Side-chain replacements in a minibinder directed at a DUF4019 domain

The target was a DUF4019 domain-containing protein from a Myxococcales bacterium, possibly a single domain of it: MGSPSKLSPWSLCLILACSSCSASPPRHHPADAAAREWLALLDARRYGETWTEGSEQLRLGVSQEGWARALKGVHAESGAFEHRELHAIREMNRVRNLLEPGEFVIVQYESQYQKLPGVETLVLHHEGDAWRVSGYRVEPKMPWD

The starting design was a minibinder of 85 residues: QKKKEEEEEEELREEIKKEAEEFKKAVGKDSKSPGALFIFMFVLIFRKIREKIAKNPNLSPEEKKRRMKKAYELLKELFDEFFEQ

Computed backbone of the complex, before any changes:
Amino acid sequence: MGSPSKLSPWSLCLILACSSCSASPPRHHPADAAAREWLALLDARRYGETWTEGSEQLRLGVSQEGWARALKGVHAESGAFEHRELHAIREMNRVRNLLEPGEFVIVQYESQYQKLPGVETLVLHHEGDAWRVSGYRVEPKMPWD
Amino acid sequence: QKKKEEEEEEELREEIKKEAEEFKKAVGKDSKSPGALFIFMFVLIFRKIREKIAKNPNLSPEEKKRRMKKAYELLKELFDEFFEQ
């Protein structure tokens, strides 16, 4: 089969190396690790826990029930989670007019849900010795072009 | 005509703002916290706007697609403002 880059001997070696890297924590921002722990709750449809484990800003801004109902609606639209890849990490010392000043990290993933290719954006706030999710957004990728 | 497109854009912005405020009220506690705005569920708001455009009998299929694309762009602009600064 002439499909380029498919299953070459080097591709197999890279796949094995990637498996080894994913078995140990790669060097990356602690906020990415925290985001992924939070997303594991979301992917398991443990919506109430995504609120409980969120930042104080999140918990003050929305009720647990309202938050869970909103995420349930998102997943009804998107279908089941399939995979995501880290797209970007940006550090910021404030988010305009919406969050108290502080240490923030914005983490973005390219994500695939069953019915929705999209971009997931999380805002994490440094609280004490932990990074906690203050915001979550899913943007569908549209086939305009 | 540019003026017509500007009027359409303004109408879309107001509709997006309305849906965002209704969503905020539905999930928030009469919130004064900025954090609640980051829970705007882009896909849910966009679905509601797409449905309203799709049901408009006065728009051709091409006009519906153009409005849906514009609504997507405006909704993304609104959400991206919270990451600037």

The site combined a helical stretch of the target around A70, L71 and V74, strands bearing I106, V123, R137 and E139, and a tail containing M142 and W144. The binder met it mainly through its second and third helices. All structures were computed, and every effect on binding is a prediction rather than a measurement. Each step was made on, and compared with, the parent sequence, meaning the best design up to that point. Replaced residues always belong to the binder.

The first step was P34->Y, at the start of helix 2, where proline only grazed target N97. The replacement was predicted to be neutral. Tyrosine found no steady partner, so its ring apparently added nothing to the interface.

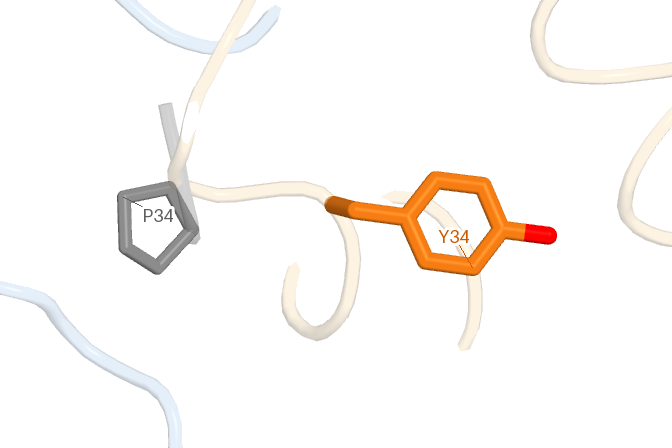
P34->Y, with the old binder laid onto the new pose and no target residue near enough to draw; close-ups show old side chains in gray, new ones in orange and target residues in blue. Only one of the repeated predictions is pictured each time, with dashes for its possible hydrogen bonds; the text counts only contacts that most of the models share.

The next step combined S33->Q and I39->V. S33, in a loop, hydrogen-bonded to the backbone of target Q57, while I39 in helix 2 brushed target Y136. The predicted effect was neutral. Glutamine traded the hydrogen bond for contact with target L99, and valine remained as marginal as isoleucine. The parent sequence was unchanged.

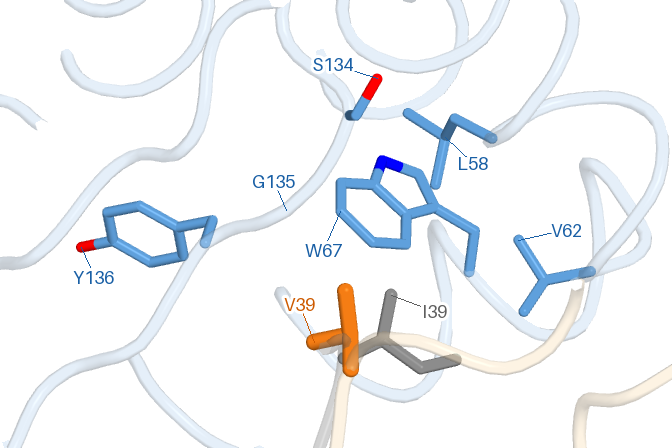
I39->V beside target residues including W67, G135 and Y136.

I39->M was then paired with E84->F. The isoleucine had only its light contact with target Y136, and the C-terminal glutamate hardly reached target R96. Together they were predicted to be beneficial, and both entered the parent sequence. M39 lay against target V123, G135, Y136 and R137, and F84 settled among target M92, V95, I106 and V123. Binder F83 also gained a backbone hydrogen bond with target R96. A long, flexible side chain and an aromatic ring probably covered surface that had been poorly used, although this step could not divide the credit.

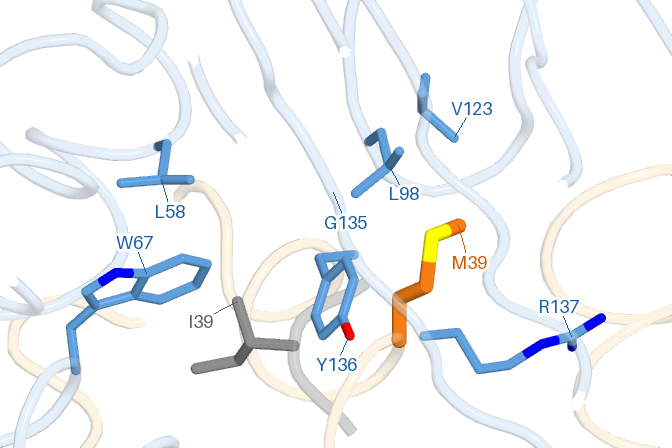
I39->M with target V123, G135, Y136 and R137 among its neighbours.

In helix 1, A26->E replaced an alanine whose backbone hydrogen-bonded to target R69. This was predicted to be neutral and was not kept. The glutamate made no lasting contact, suggesting that the original bond contributed little.

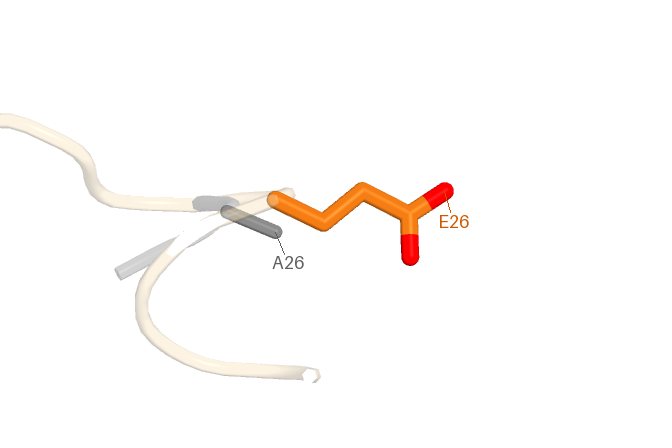
A26->E, with no target residue close enough to be drawn.

Y72->K altered a helix 3 tyrosine that rested against target P140 and W144 and hydrogen-bonded to the P140 backbone. The prediction was beneficial, and the lysine was carried forward. It preserved that hydrogen bond, lay along target E139 and formed salt bridges with target E139 and D145. A positive charge plausibly suited these acidic neighbours better than a neutral ring.

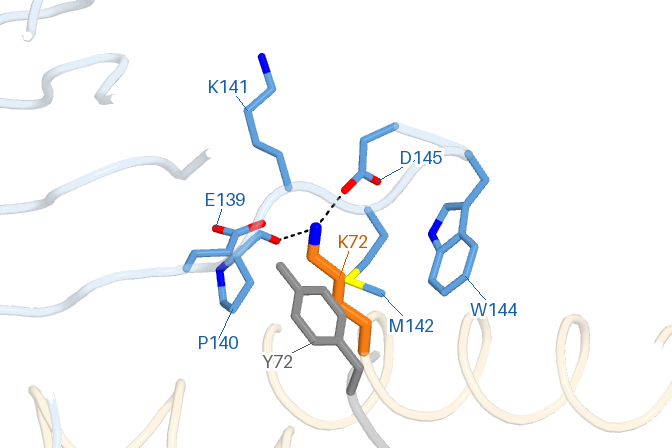
Y72->K near target E139, P140, W144 and D145.

F83->E and F84->M were made together. F83, at the end of helix 3, contacted target V95 and L98 and shared a backbone hydrogen bond with target R96; F84 occupied the patch formed by target M92, V95, I106 and V123. The pair was predicted to be deleterious and was discarded. Both new side chains made only glancing contacts, and the binder shifted, losing the contacts of its L37 with target W67 and its F40 with target L71. Removing two rings from a nonpolar surface probably loosened this end of the interface.

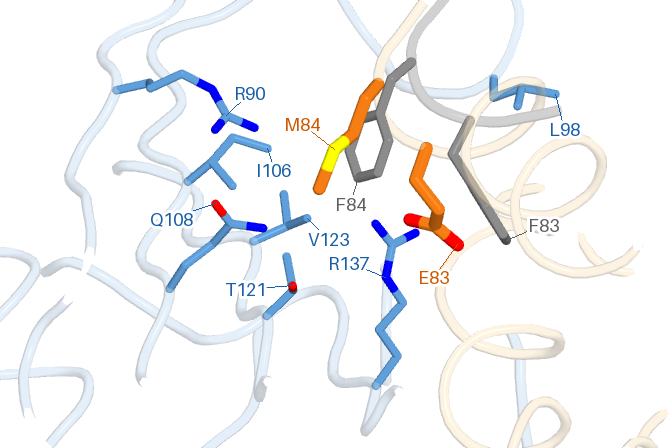
F83->E and F84->M with target residues including L98, I106, V123 and R137.

G35->E placed a side chain early in helix 2, where glycine had lightly touched target N97 and L98. It was predicted to be deleterious, so the glycine stayed. Glutamate found no stable partner, and several contacts elsewhere disappeared, including the backbone hydrogen bonds from binder K32 to target G61 and binder E81 to target R96. Added bulk or charge may have disturbed the seating of the helix, though the contacts did not show how.

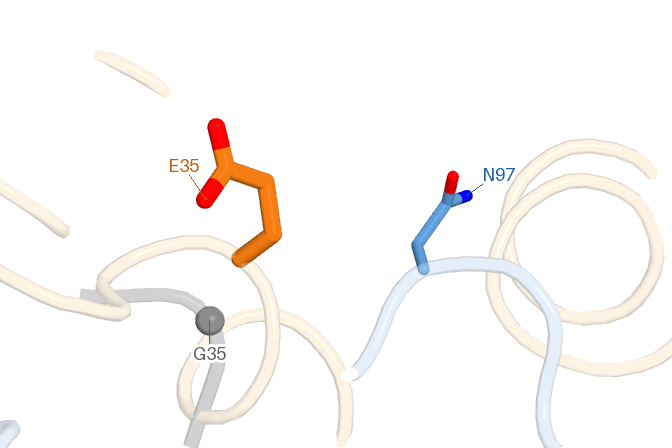
G35->E next to target N97.

The following step combined F40->L and V43->F in helix 2. F40 contacted target W67, A70, L71 and Y136, and V43 contacted target V74 and P140. This pair was predicted to be beneficial and joined the parent sequence. L40 kept the earlier partners, added target V74 and made a backbone hydrogen bond with target Y136. F43 extended its reach to target L116 and V138. Moving the bulk one helical turn along may have fitted the hydrophobic surface more closely, but neither replacement was tested alone.

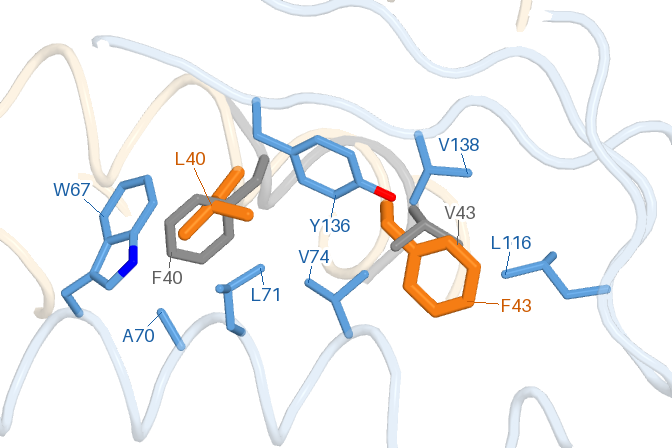
F40->L and V43->F among target W67, L71, V74, L116, Y136 and V138.

F84->I changed only the terminal residue, whose ring lay on target M92, V95, I106 and V123. The predicted effect was deleterious, and phenylalanine was retained. Isoleucine lost this packing and made only a backbone hydrogen bond to target R96. Hydrophobicity alone thus seemed insufficient, and the reach and flat shape of the ring probably mattered.

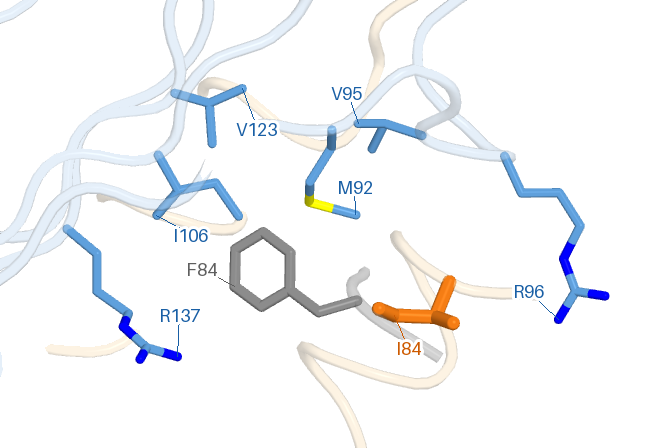
F84->I with target M92, V95, R96, I106 and V123.

L40->F and F84->E restored two starting residues. L40 had lain between the target helix and target Y136, and F84 on the patch around target I106. The combination was predicted to be deleterious and was dropped. F40 kept the backbone bond to target Y136 but no longer packed against target L71, V74 or Y136, while E84 scarcely met target R96. The binder moved, and its F82 and F83 lost their backbone hydrogen bonds to the target. Loss of the terminal ring could have explained the result, leaving the role of position 40 uncertain.

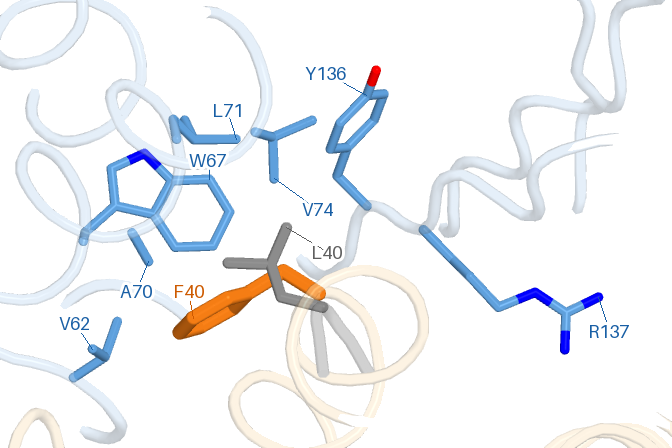
L40->F with target residues including V62, W67, A70 and Y136.

F82->R was tried with F84->W. F82 lay against target N97 and bonded to it through the backbone, and F84 had its usual hydrophobic partners. These replacements were predicted to be deleterious, and neither was kept. Arginine made only a faint contact with target R96. Tryptophan touched target R90 and I106 but not M92, V95 or V123, and binder F83 lost its bond to target R96. The larger ring may have fitted poorly, or a positive charge near target R96 may have been unfavorable.

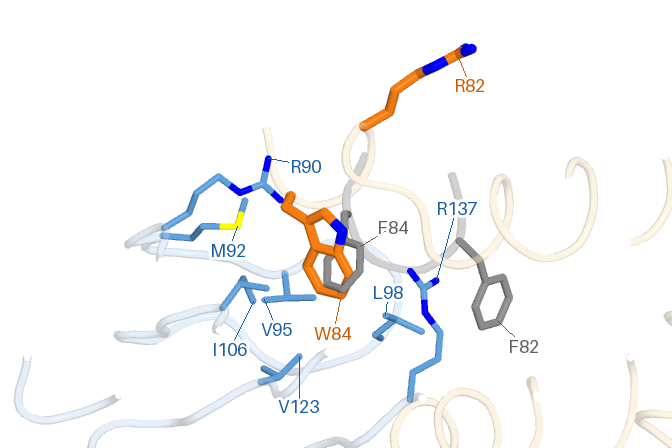
F82->R and F84->W with target residues including R90, M92, V95 and I106.

L37->V and M68->K came next. L37 in helix 2 touched target V62 and W67, and M68 in helix 3 touched target W144. The prediction was neutral, leaving the parent sequence as it was. The shorter valine reached only V62, while lysine still lay against W144, presumably because its aliphatic stem could stand in for methionine.

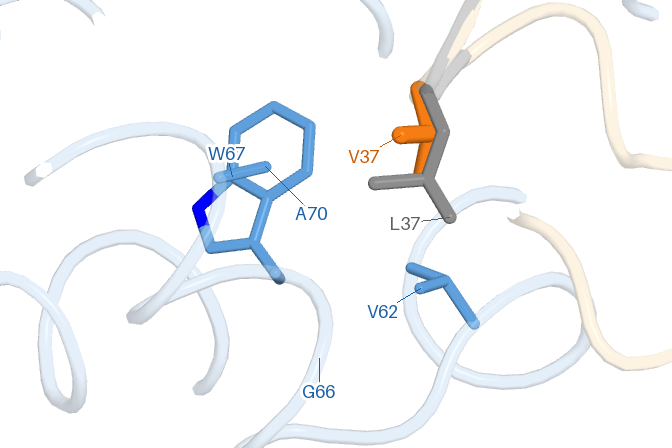
L37->V near target V62, G66, W67 and A70.

E81->D and F83->Y altered two residues that made backbone hydrogen bonds with target R96; F83 also covered target V95 and L98. The pair was predicted to be neutral and was not adopted. All these contacts survived, as might be expected when the charge and the ring were conserved and the bonds used the main chain.

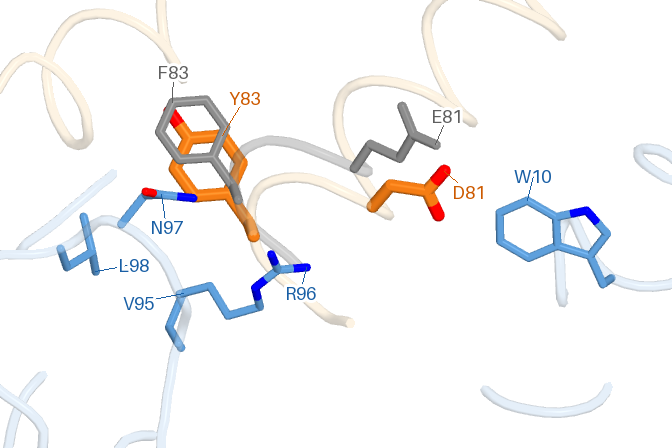
E81->D and F83->Y beside target V95, R96, N97 and L98.

F83->M then removed the ring that lay on target V95 and L98. The predicted effect was neutral, and F83 remained. Methionine kept both partners and the backbone bond to target R96. Position 83 therefore appeared to need a sizeable, largely nonpolar side chain, but not necessarily an aromatic one.

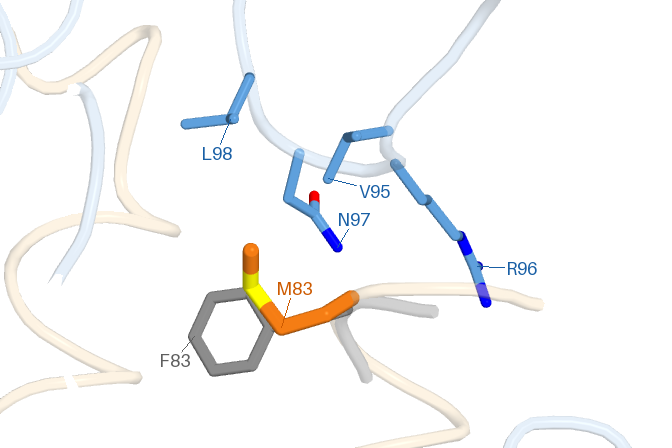
F83->M beside target V95, R96, N97 and L98.

F43->V and K72->Y returned two positions to their starting residues. F43 had contacted target V74, L116, V138 and P140, and K72 had bonded to the target P140 backbone and paired with target D145. The double reversion was predicted to be neutral, so the parent sequence stood. V43 touched target V74, E77 and V138, Y72 regained target P140 and W144, and binder L44 and R47 picked up target E77. These contacts may have compensated, but they did not fully explain why undoing earlier gains had no clear cost. The advantages of F43 and K72 may have depended on the surrounding sequence.

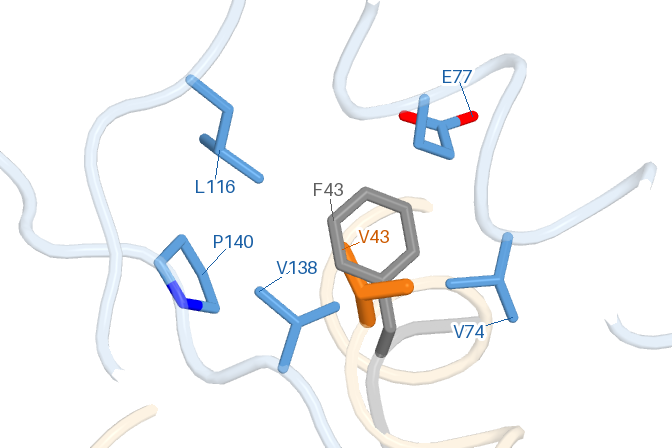
F43->V with target V74, E77, L116, V138 and P140.

K65->L replaced a helix 3 lysine that lay against target W144. It was predicted to be neutral and was not retained. Leucine made the same contact, suggesting that either hydrocarbon chain could serve against the indole ring.

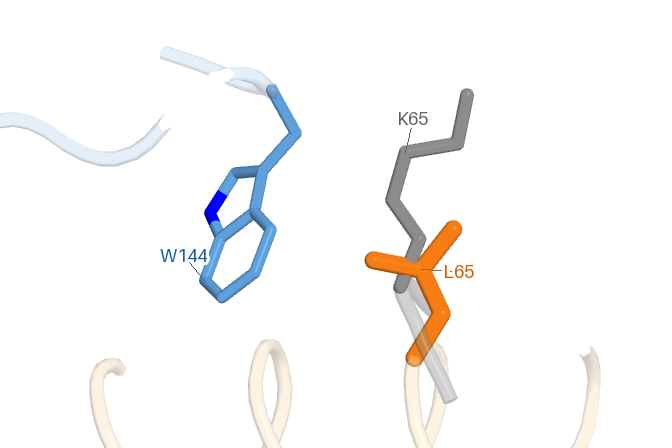
K65->L against target W144.

S31->V changed a loop serine that only skirted target G61 and V62. The predicted outcome was neutral, and serine stayed. Valine was equally peripheral, so its nonpolar surface probably remained unburied.

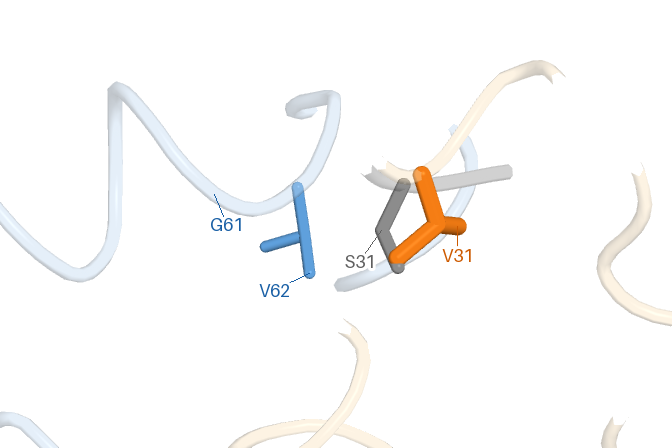
S31->V near target G61 and V62.

The best design carried I39->M, F40->L, V43->F, Y72->K and E84->F. It was predicted to be far better than the starting design, and its interface was modelled with confidence.

Its sequence was: QKKKEEEEEEELREEIKKEAEEFKKAVGKDSKSPGALFMLMFFLIFRKIREKIAKNPNLSPEEKKRRMKKAKELLKELFDEFFFQ

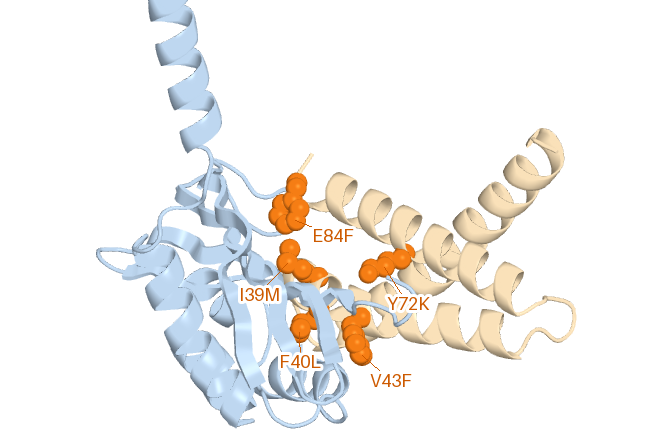
The final complex, with the target in pale blue, the binder in pale orange and side chains that differ from the start as orange spheres.

Overall, the predictions favored a hydrophobic face on binder helix 2, with M39 against target V123, G135 and Y136, L40 between the target helix and Y136, and a nonpolar residue at 43 over target V74 and V138. At the binder's C-terminus they favored phenylalanine at 84 on target M92, V95, I106 and V123. Phenylalanine, tyrosine or methionine served at 83, and the backbone of binder residues 81 to 83 bonded to target R96 and N97. Lysine at 72 suited the acidic target residues E139 and D145, although tyrosine was tolerated when paired with valine at 43. Positions 65 and 68 accepted either lysine or a nonpolar chain against target W144, and the replacements tried at 26, 31, 33 and 34 offered no gain. The predictions argued against glutamate in place of G35 and against replacing F84: isoleucine was deleterious on its own, and methionine, glutamate and tryptophan were each part of a deleterious pair.